Researcher: The target is a DUF2911 domain-containing protein from Bacteroidota: MAACTDNAQQGKTREDHETSPENKENRVSPATSTTADLHGNTVTVQYGSPRVKGRVIWGGLVPYGQVWRTGANEATTITFSQDVLIEGQLLKADTYSLFTIPEADQWIIIFNLEEKQWGAFKYDQEQDALRMEVTPVIGESLTENMTFTLEPQDNGGVIRFQWEFLTIDIPFVNAPAAG

The starting minibinder is: MLDQLIAAIQAAIESVAKYGEPENISMAVGVYLGKLAREAGGDRQIRRAIRIGRRYIRRYRRRAAKIQSEAANARLLRRELRRLRRRLRRLRRQ

A model of the two together, with the target as the first chain:
Amino acid sequence: MAACTDNAQQGKTREDHETSPENKENRVSPATSTTADLHGNTVTVQYGSPRVKGRVIWGGLVPYGQVWRTGANEATTITFSQDVLIEGQLLKADTYSLFTIPEADQWIIIFNLEEKQWGAFKYDQEQDALRMEVTPVIGESLTENMTFTLEPQDNGGVIRFQWEFLTIDIPFVNAPAAG
Amino acid sequence: MLDQLIAAIQAAIESVAKYGEPENISMAVGVYLGKLAREAGGDRQIRRAIRIGRRYIRRYRRRAAKIQSEAANARLLRRELRRLRRRLRRLRRQ
Repeated sequence: MAACTDNAQQGKTREDHETSPENKENRVSPATSTTADLHGNTVTVQYGSPRVKGRVIWGGLVPYGQVWRTGANEATTITFSQDVLIEGQLLKADTYSLFTIPEADQWIIIFNLEEKQWGAFKYDQEQDALRMEVTPVIGESLTENMTFTLEPQDNGGVIRFQWEFLTIDIPFVNAPAAG
Repeated sequence: MLDQLIAAIQAAIESVAKYGEPENISMAVGVYLGKLAREAGGDRQIRRAIRIGRRYIRRYRRRAAKIQSEAANARLLRRELRRLRRRLRRLRRQ
């Protein structure tokens, strides 16, 4: 039996893990979820969490100017339990795929109605519910594992994305329930 | 320009072998081909090479869209990029 090469035979074996739905948390870029109650709005982000691994990320591994699944494997999704306003635009309570178009100075954030997508291969702009622009903040602290966090703010919250040295904040407010 | 394109394809093969990330690397090759298309002018050989490269990348991405495995997508991209490199080397000899 060739299993004697312990380092050569990793846990789930090399690249034969095709489309298998078993344990997505054991992937090279683990499936990850964060949930928070933001003033009565339960917000959940589900994403694959890639590592930097000493690579140049922005403009390198993740090219500028191209639609990106904002993670790994399946496209990132975000679920709001309440309607929200993002830059005054209504986004209904639903689950959206979250795509981005990275740029050096300003990113486009895309909430898309087709929530179940692998990568960005079948991204269809006709299904966009909302687009907005954000300016990334470049810091000095390395975030090795791509991470979404959810922070309460005013009557809503901030969806915070961090990877490598970059932070994107997507603020929202909860929409009025009756009008 | 064709020598530069062949070298870029070789670098992409090595990058996907070392780091994976086939979707991102295929996009980066597409971006580079677009840049070359803007710079190509009237050079028929490089324009043909760019068309060939774009065809390989589009074909890869259509097939990859049906595969929900990064490892399988990486293997597919490496195979397609090696085929592209061979095709471009043949074109260079003409």

Modeller: All structures and binding outcomes here are predictions, with no measurements behind them.

Researcher: In the first trial, do the binder swaps Tyr19 to Asp, Glu21 to Leu, Ala65 to Leu and Gln68 to Met tighten or loosen the complex?

Modeller: They loosen the modelled complex greatly, so the start remains the current lead. The original residues rest against target Arg55, Leu61, Phe121, Lys122 and Trp118. The variant has no reliable pose, and no single swap can be blamed.

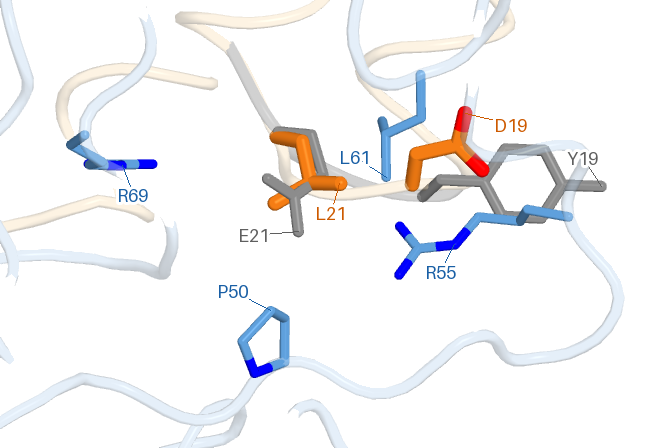
Binder Glu21 to Leu and Tyr19 to Asp, overlaid on the earlier pose, with old side chains gray, new ones orange and target residues, including Arg55 and Leu61, blue. Dashes in these pictures mark polar contacts in a single prediction; a bond that most other predictions lack is treated as absent in the text.

Researcher: With Ile67 to Leu and Glu70 to Thr, does the binder hold on as well?

Modeller: No, its predicted hold is far weaker. Binder Ile67 only grazes target Trp118, but Glu70 forms a salt bridge with target Arg69, which threonine cannot replace. That loss may contribute.

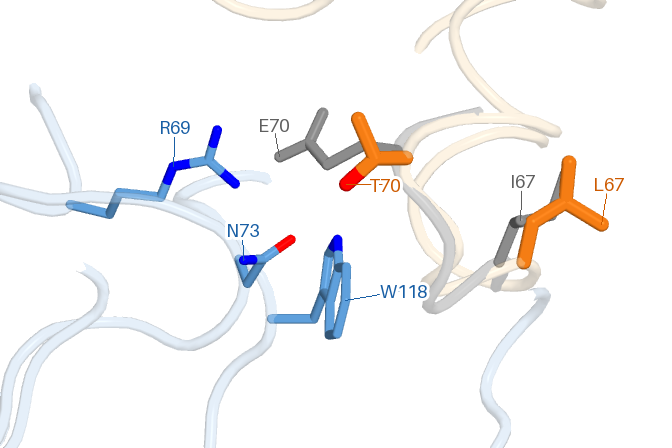
Glu70 to Thr and Ile67 to Leu, overlaid near target Arg69 and Trp118.

Researcher: Are Ala64 to Phe and Glu70 to Trp bad news for binding?

Modeller: Yes, predicted binding suffers badly. The same salt bridge goes, and phenylalanine may crowd the spot where alanine meets target Phe121.

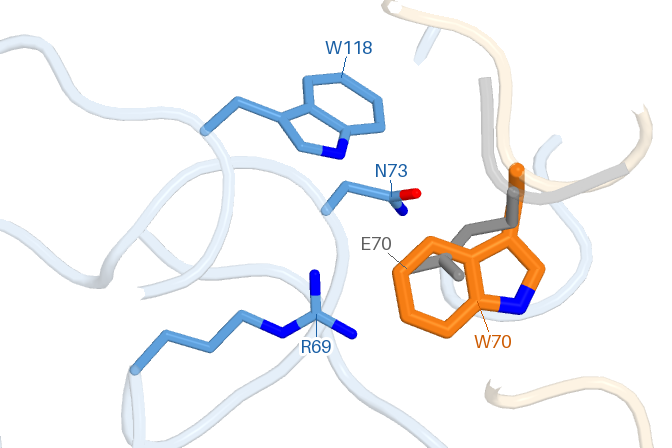
Glu70 to Trp, overlaid near target Arg69 and Trp118.

Researcher: Do Ala64 to Ile, Ile67 to Ala, Gln68 to Glu and Asn73 to His compromise binding?

Modeller: Yes, severely, in the prediction. All four binder positions border target Trp118 or Phe121, but without a dependable pose the cause stays unclear.

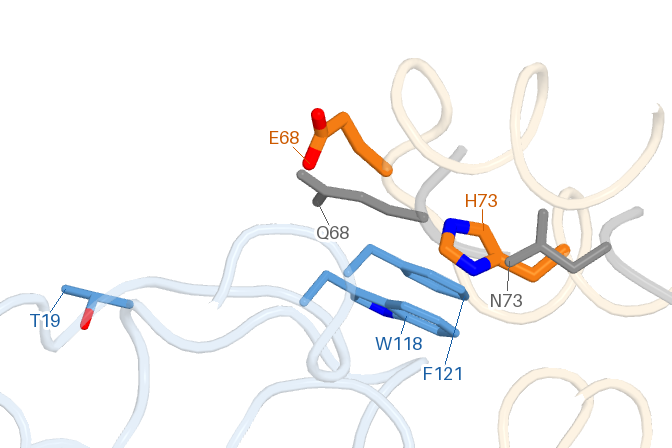
Asn73 to His and Gln68 to Glu, with target Trp118 and Phe121.

Researcher: Do Glu21 to Phe, Glu23 to Ser, Ala64 to Phe and Arg75 to Ser tighten or loosen things?

Modeller: They loosen the modelled complex sharply. Glu23, in the binder's second helix, pairs with target Arg69 and hydrogen-bonds to the backbone of target Ala120. Short, neutral serine probably cannot stand in, though the other swaps may also hurt.

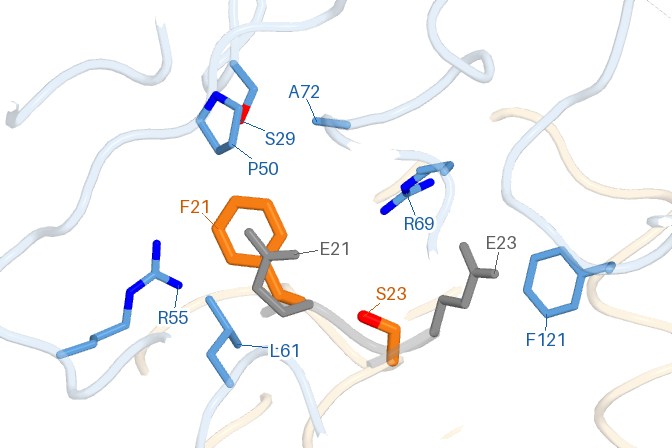
Glu21 to Phe and Glu23 to Ser, overlaid near target Leu61, Arg69 and Phe121.

Researcher: Does a variant with Gln68 to Asp and Ala72 to Arg hold on as well?

Modeller: No, it is predicted to hold less well. Binder Ala72 has no lasting contact, while loop residue Gln68 lies against target Trp118, whose ring may suit a short, charged aspartate poorly.

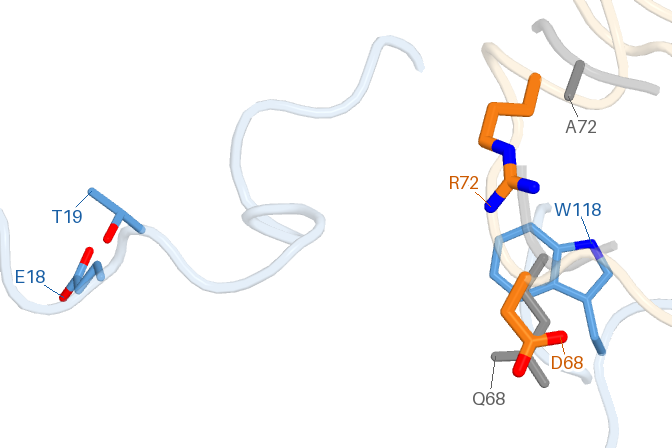
Gln68 to Asp and Ala72 to Arg, with target Glu18, Thr19 and Trp118.

Researcher: Are Glu23 to Phe and Ala65 to Tyr bad news?

Modeller: Yes, computed binding drops steeply, and the start is still the current lead. Phenylalanine cannot make glutamate's polar bonds, and tyrosine may be too large beside target Phe121 and Lys122.

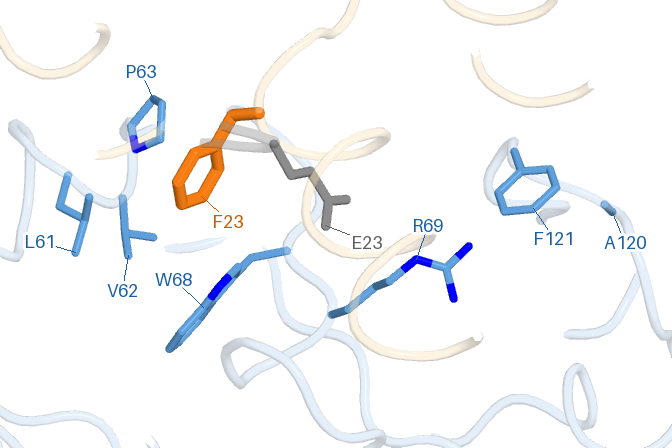
Glu23 to Phe, with target Arg69, Ala120 and Phe121.

Researcher: Do Tyr60 to Phe and Asn73 to His compromise binding?

Modeller: No, predicted binding improves greatly, and this becomes the current lead. The pose shifts. In the fourth helix, binder His73 settles against target Trp118 and Phe121, which asparagine only skims. In the third, Phe60 brushes Phe121, where tyrosine has no stable contact. Better aromatic packing is a plausible reason, though neither swap is tested alone.

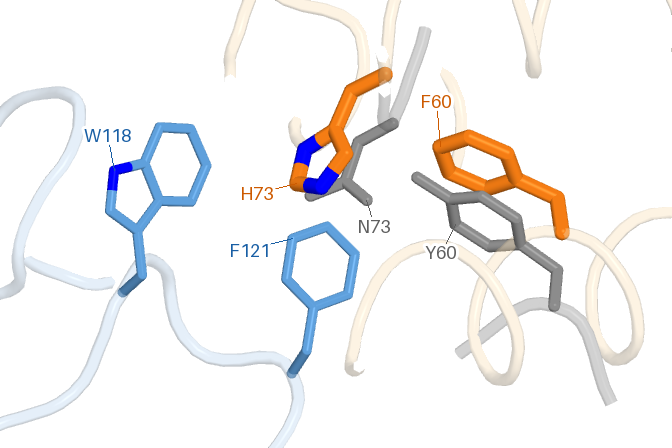
Asn73 to His and Tyr60 to Phe, with target Trp118 and Phe121.

Researcher: Do Ala28 to Val and Glu80 to Leu tighten or loosen that complex?

Modeller: They tighten it in the model, and both are kept. Valine in the second helix sits against target Pro63, which alanine hardly reaches, perhaps filling a small nonpolar gap. Binder Phe60 also packs more fully against target Phe121. Position 80 has no persistent contact either way.

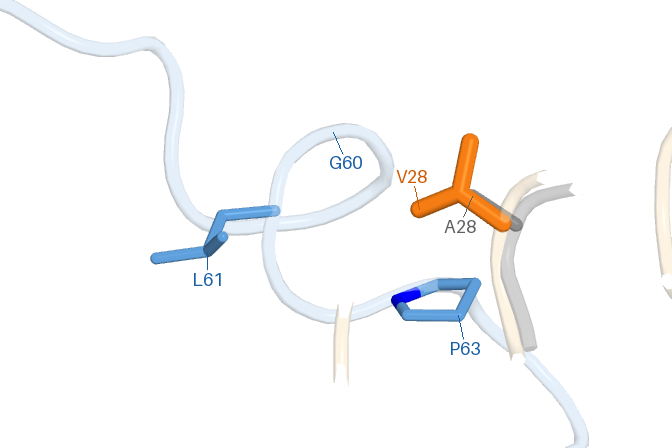
Ala28 to Val, with target Gly60, Leu61 and Pro63.

Researcher: With Glu21 to Trp and Ala65 to Asp, does it still hold on as well?

Modeller: No, the expected hold is much weaker. In the current lead, Glu21 touches target Leu61 and pairs with target Arg69. Tryptophan removes that charge, while aspartate would put one beside target Phe121. Either could hurt.

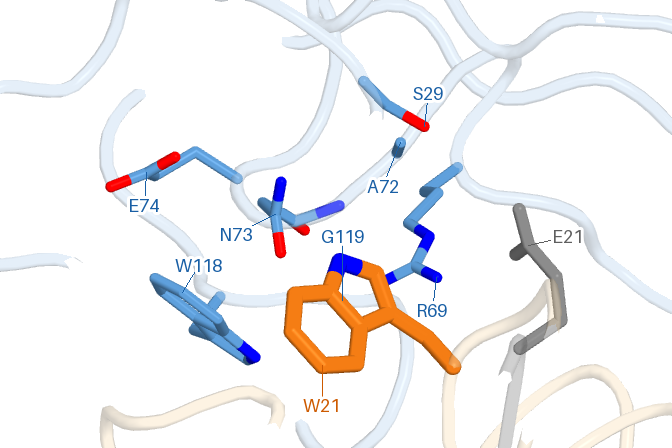
Glu21 to Trp, overlaid near target Arg69 and Trp118.

Researcher: Are Ile25 to Gln and Ala65 to Leu bad news?

Modeller: Yes, predicted binding suffers. Binder position 25 still grazes target Leu61, and 65 still meets target Phe121 and Lys122, so the contacts don't explain it.

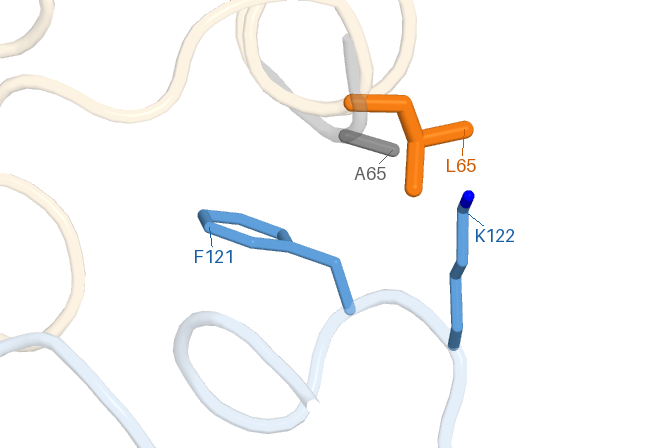
Ala65 to Leu, with target Phe121 and Lys122.

Researcher: Do Glu14 to Asp, Pro22 to Ala, Asn24 to Glu and Ile52 to Arg compromise binding?

Modeller: No, they improve predicted binding, and all four join the current lead. Binder position 24 stays against target Leu61 but trades a hydrogen bond to its backbone for packing and a hydrogen bond with target Trp68, plus a salt bridge with target Arg69. Binder Glu21 switches from Arg69 to target Arg55. Glutamate's reach and charge may explain the gain, although the other three swaps, which lack steady contacts, could act indirectly.

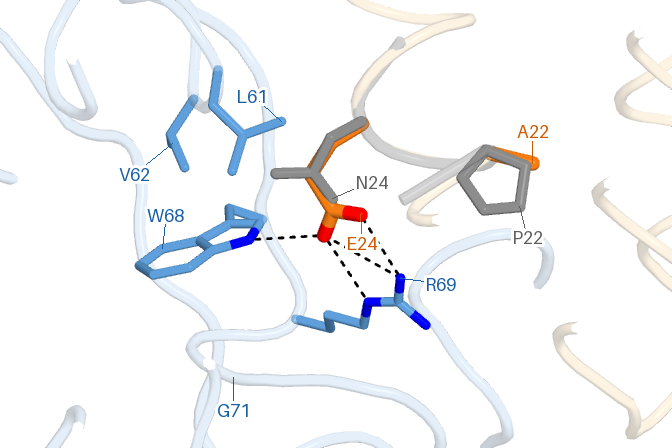
Asn24 to Glu and Pro22 to Ala, with target Leu61, Trp68 and Arg69.

Researcher: Do Glu23 to Phe and His73 to Val tighten or loosen the complex?

Modeller: They loosen the modelled complex greatly. Phenylalanine touches target Arg69, Trp118 and Phe121 but forfeits the salt bridge and backbone hydrogen bond. Valine loses Phe121 and scarcely reaches Trp118. The pose moves, and binder Ala65 also leaves Phe121.

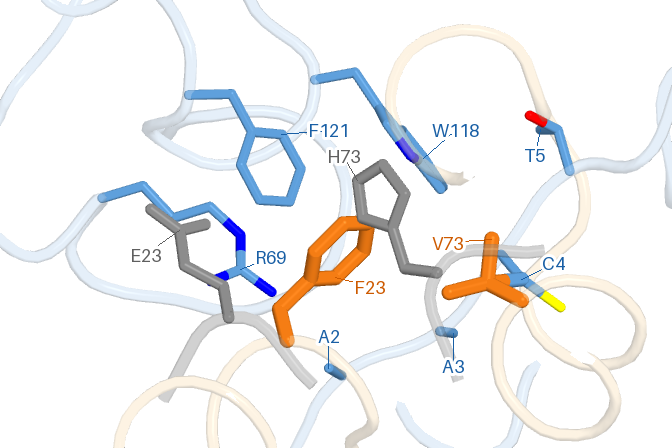
Glu23 to Phe and His73 to Val, with target Arg69, Trp118 and Phe121.

Researcher: With Tyr19 to Ile and Glu21 to Asn, does it hold on as well?

Modeller: No, the predicted hold weakens. Isoleucine, like tyrosine, lies against target Lys53 and Arg55. Asparagine keeps target Leu61 but replaces the Arg55 salt bridge with a hydrogen bond, suggesting that the charge matters.

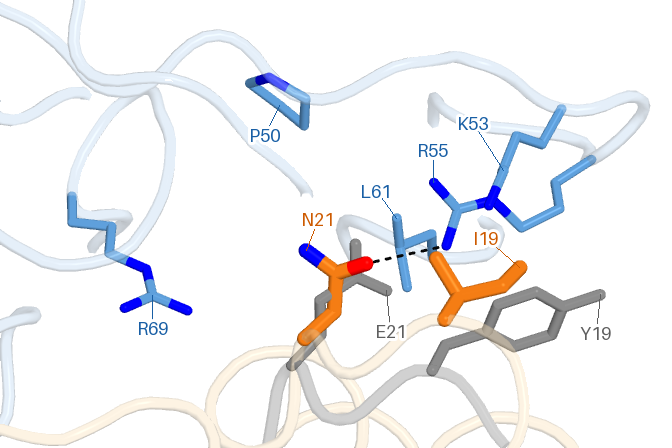
Glu21 to Asn and Tyr19 to Ile, with target Lys53, Arg55 and Leu61.

Researcher: Are Tyr19 to Arg and Glu24 to Met bad news?

Modeller: Yes, computed binding suffers heavily, with no trustworthy pose. Arginine may repel target Lys53 and Arg55, and methionine cannot reproduce glutamate's polar bonds to target Trp68 and Arg69.

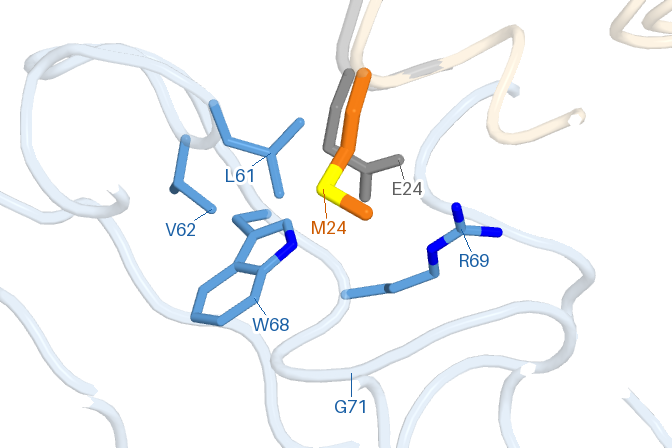
Glu24 to Met, with target Leu61, Trp68 and Arg69.

Researcher: Do Glu23 to Trp and Glu70 to Gln compromise binding?

Modeller: Yes, the predicted loss is large. Binder Glu70 now rests on target Trp118, while Glu23 still bonds to target Arg69 and Ala120. Every trial replacing Glu23 fares far worse, suggesting an anchor, though it is never changed alone.

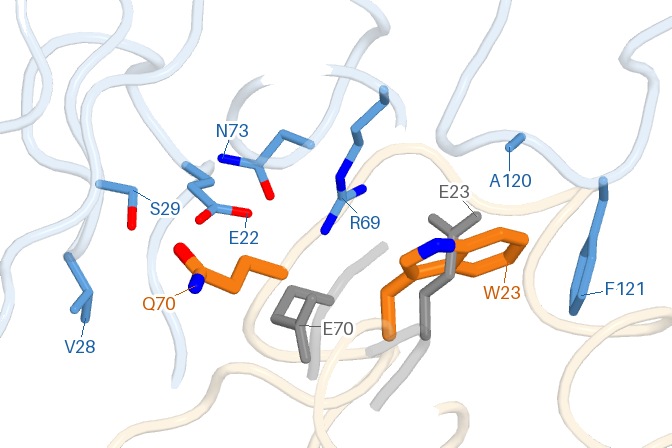
Glu23 to Trp and Glu70 to Gln, with target Arg69, Ala120 and Phe121.

Researcher: Which design is best overall?

Modeller: The current lead, predicted to bind far better than the start. It carries Glu14 to Asp, Pro22 to Ala, Asn24 to Glu, Ala28 to Val, Ile52 to Arg, Tyr60 to Phe, Asn73 to His and Glu80 to Leu.

Its sequence is: MLDQLIAAIQAAIDSVAKYGEAEEISMVVGVYLGKLAREAGGDRQIRRAIRRGRRYIRRFRRRAAKIQSEAAHARLLRRLLRRLRRRLRRLRRQ

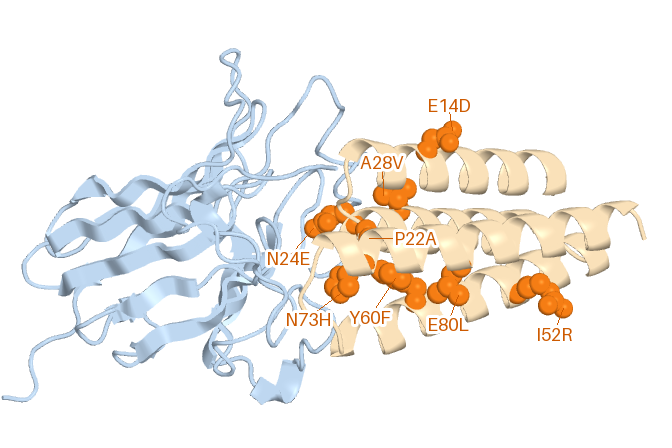
The final complex, target pale blue and binder pale orange, with changed side chains as orange spheres.

Researcher: What does this target want from a binder?

Modeller: The predictions favor acidic side chains facing the arginines in its loops: binder Glu21 for target Arg55, and Glu23 and Glu24 for target Arg69, with hydrogen bonds to target Ala120 and Trp68.

They also favor close packing. Binder Tyr19 lies along target Lys53 and Arg55, and nonpolar Met27, Val28 and Val31 cover target Pro63. The rings of binder Phe60 and His73, with small Ala64 and Ala65, meet target Phe121, while binder Gln68, Glu70 and His73 meet target Trp118.

Because the swaps come in groups, the cautions are inferences: avoid losing the acids at binder positions 21, 23 and 24, enlarging 64 or 65, putting an acid at 65 or 68, shrinking 73, or placing a positive charge at 19.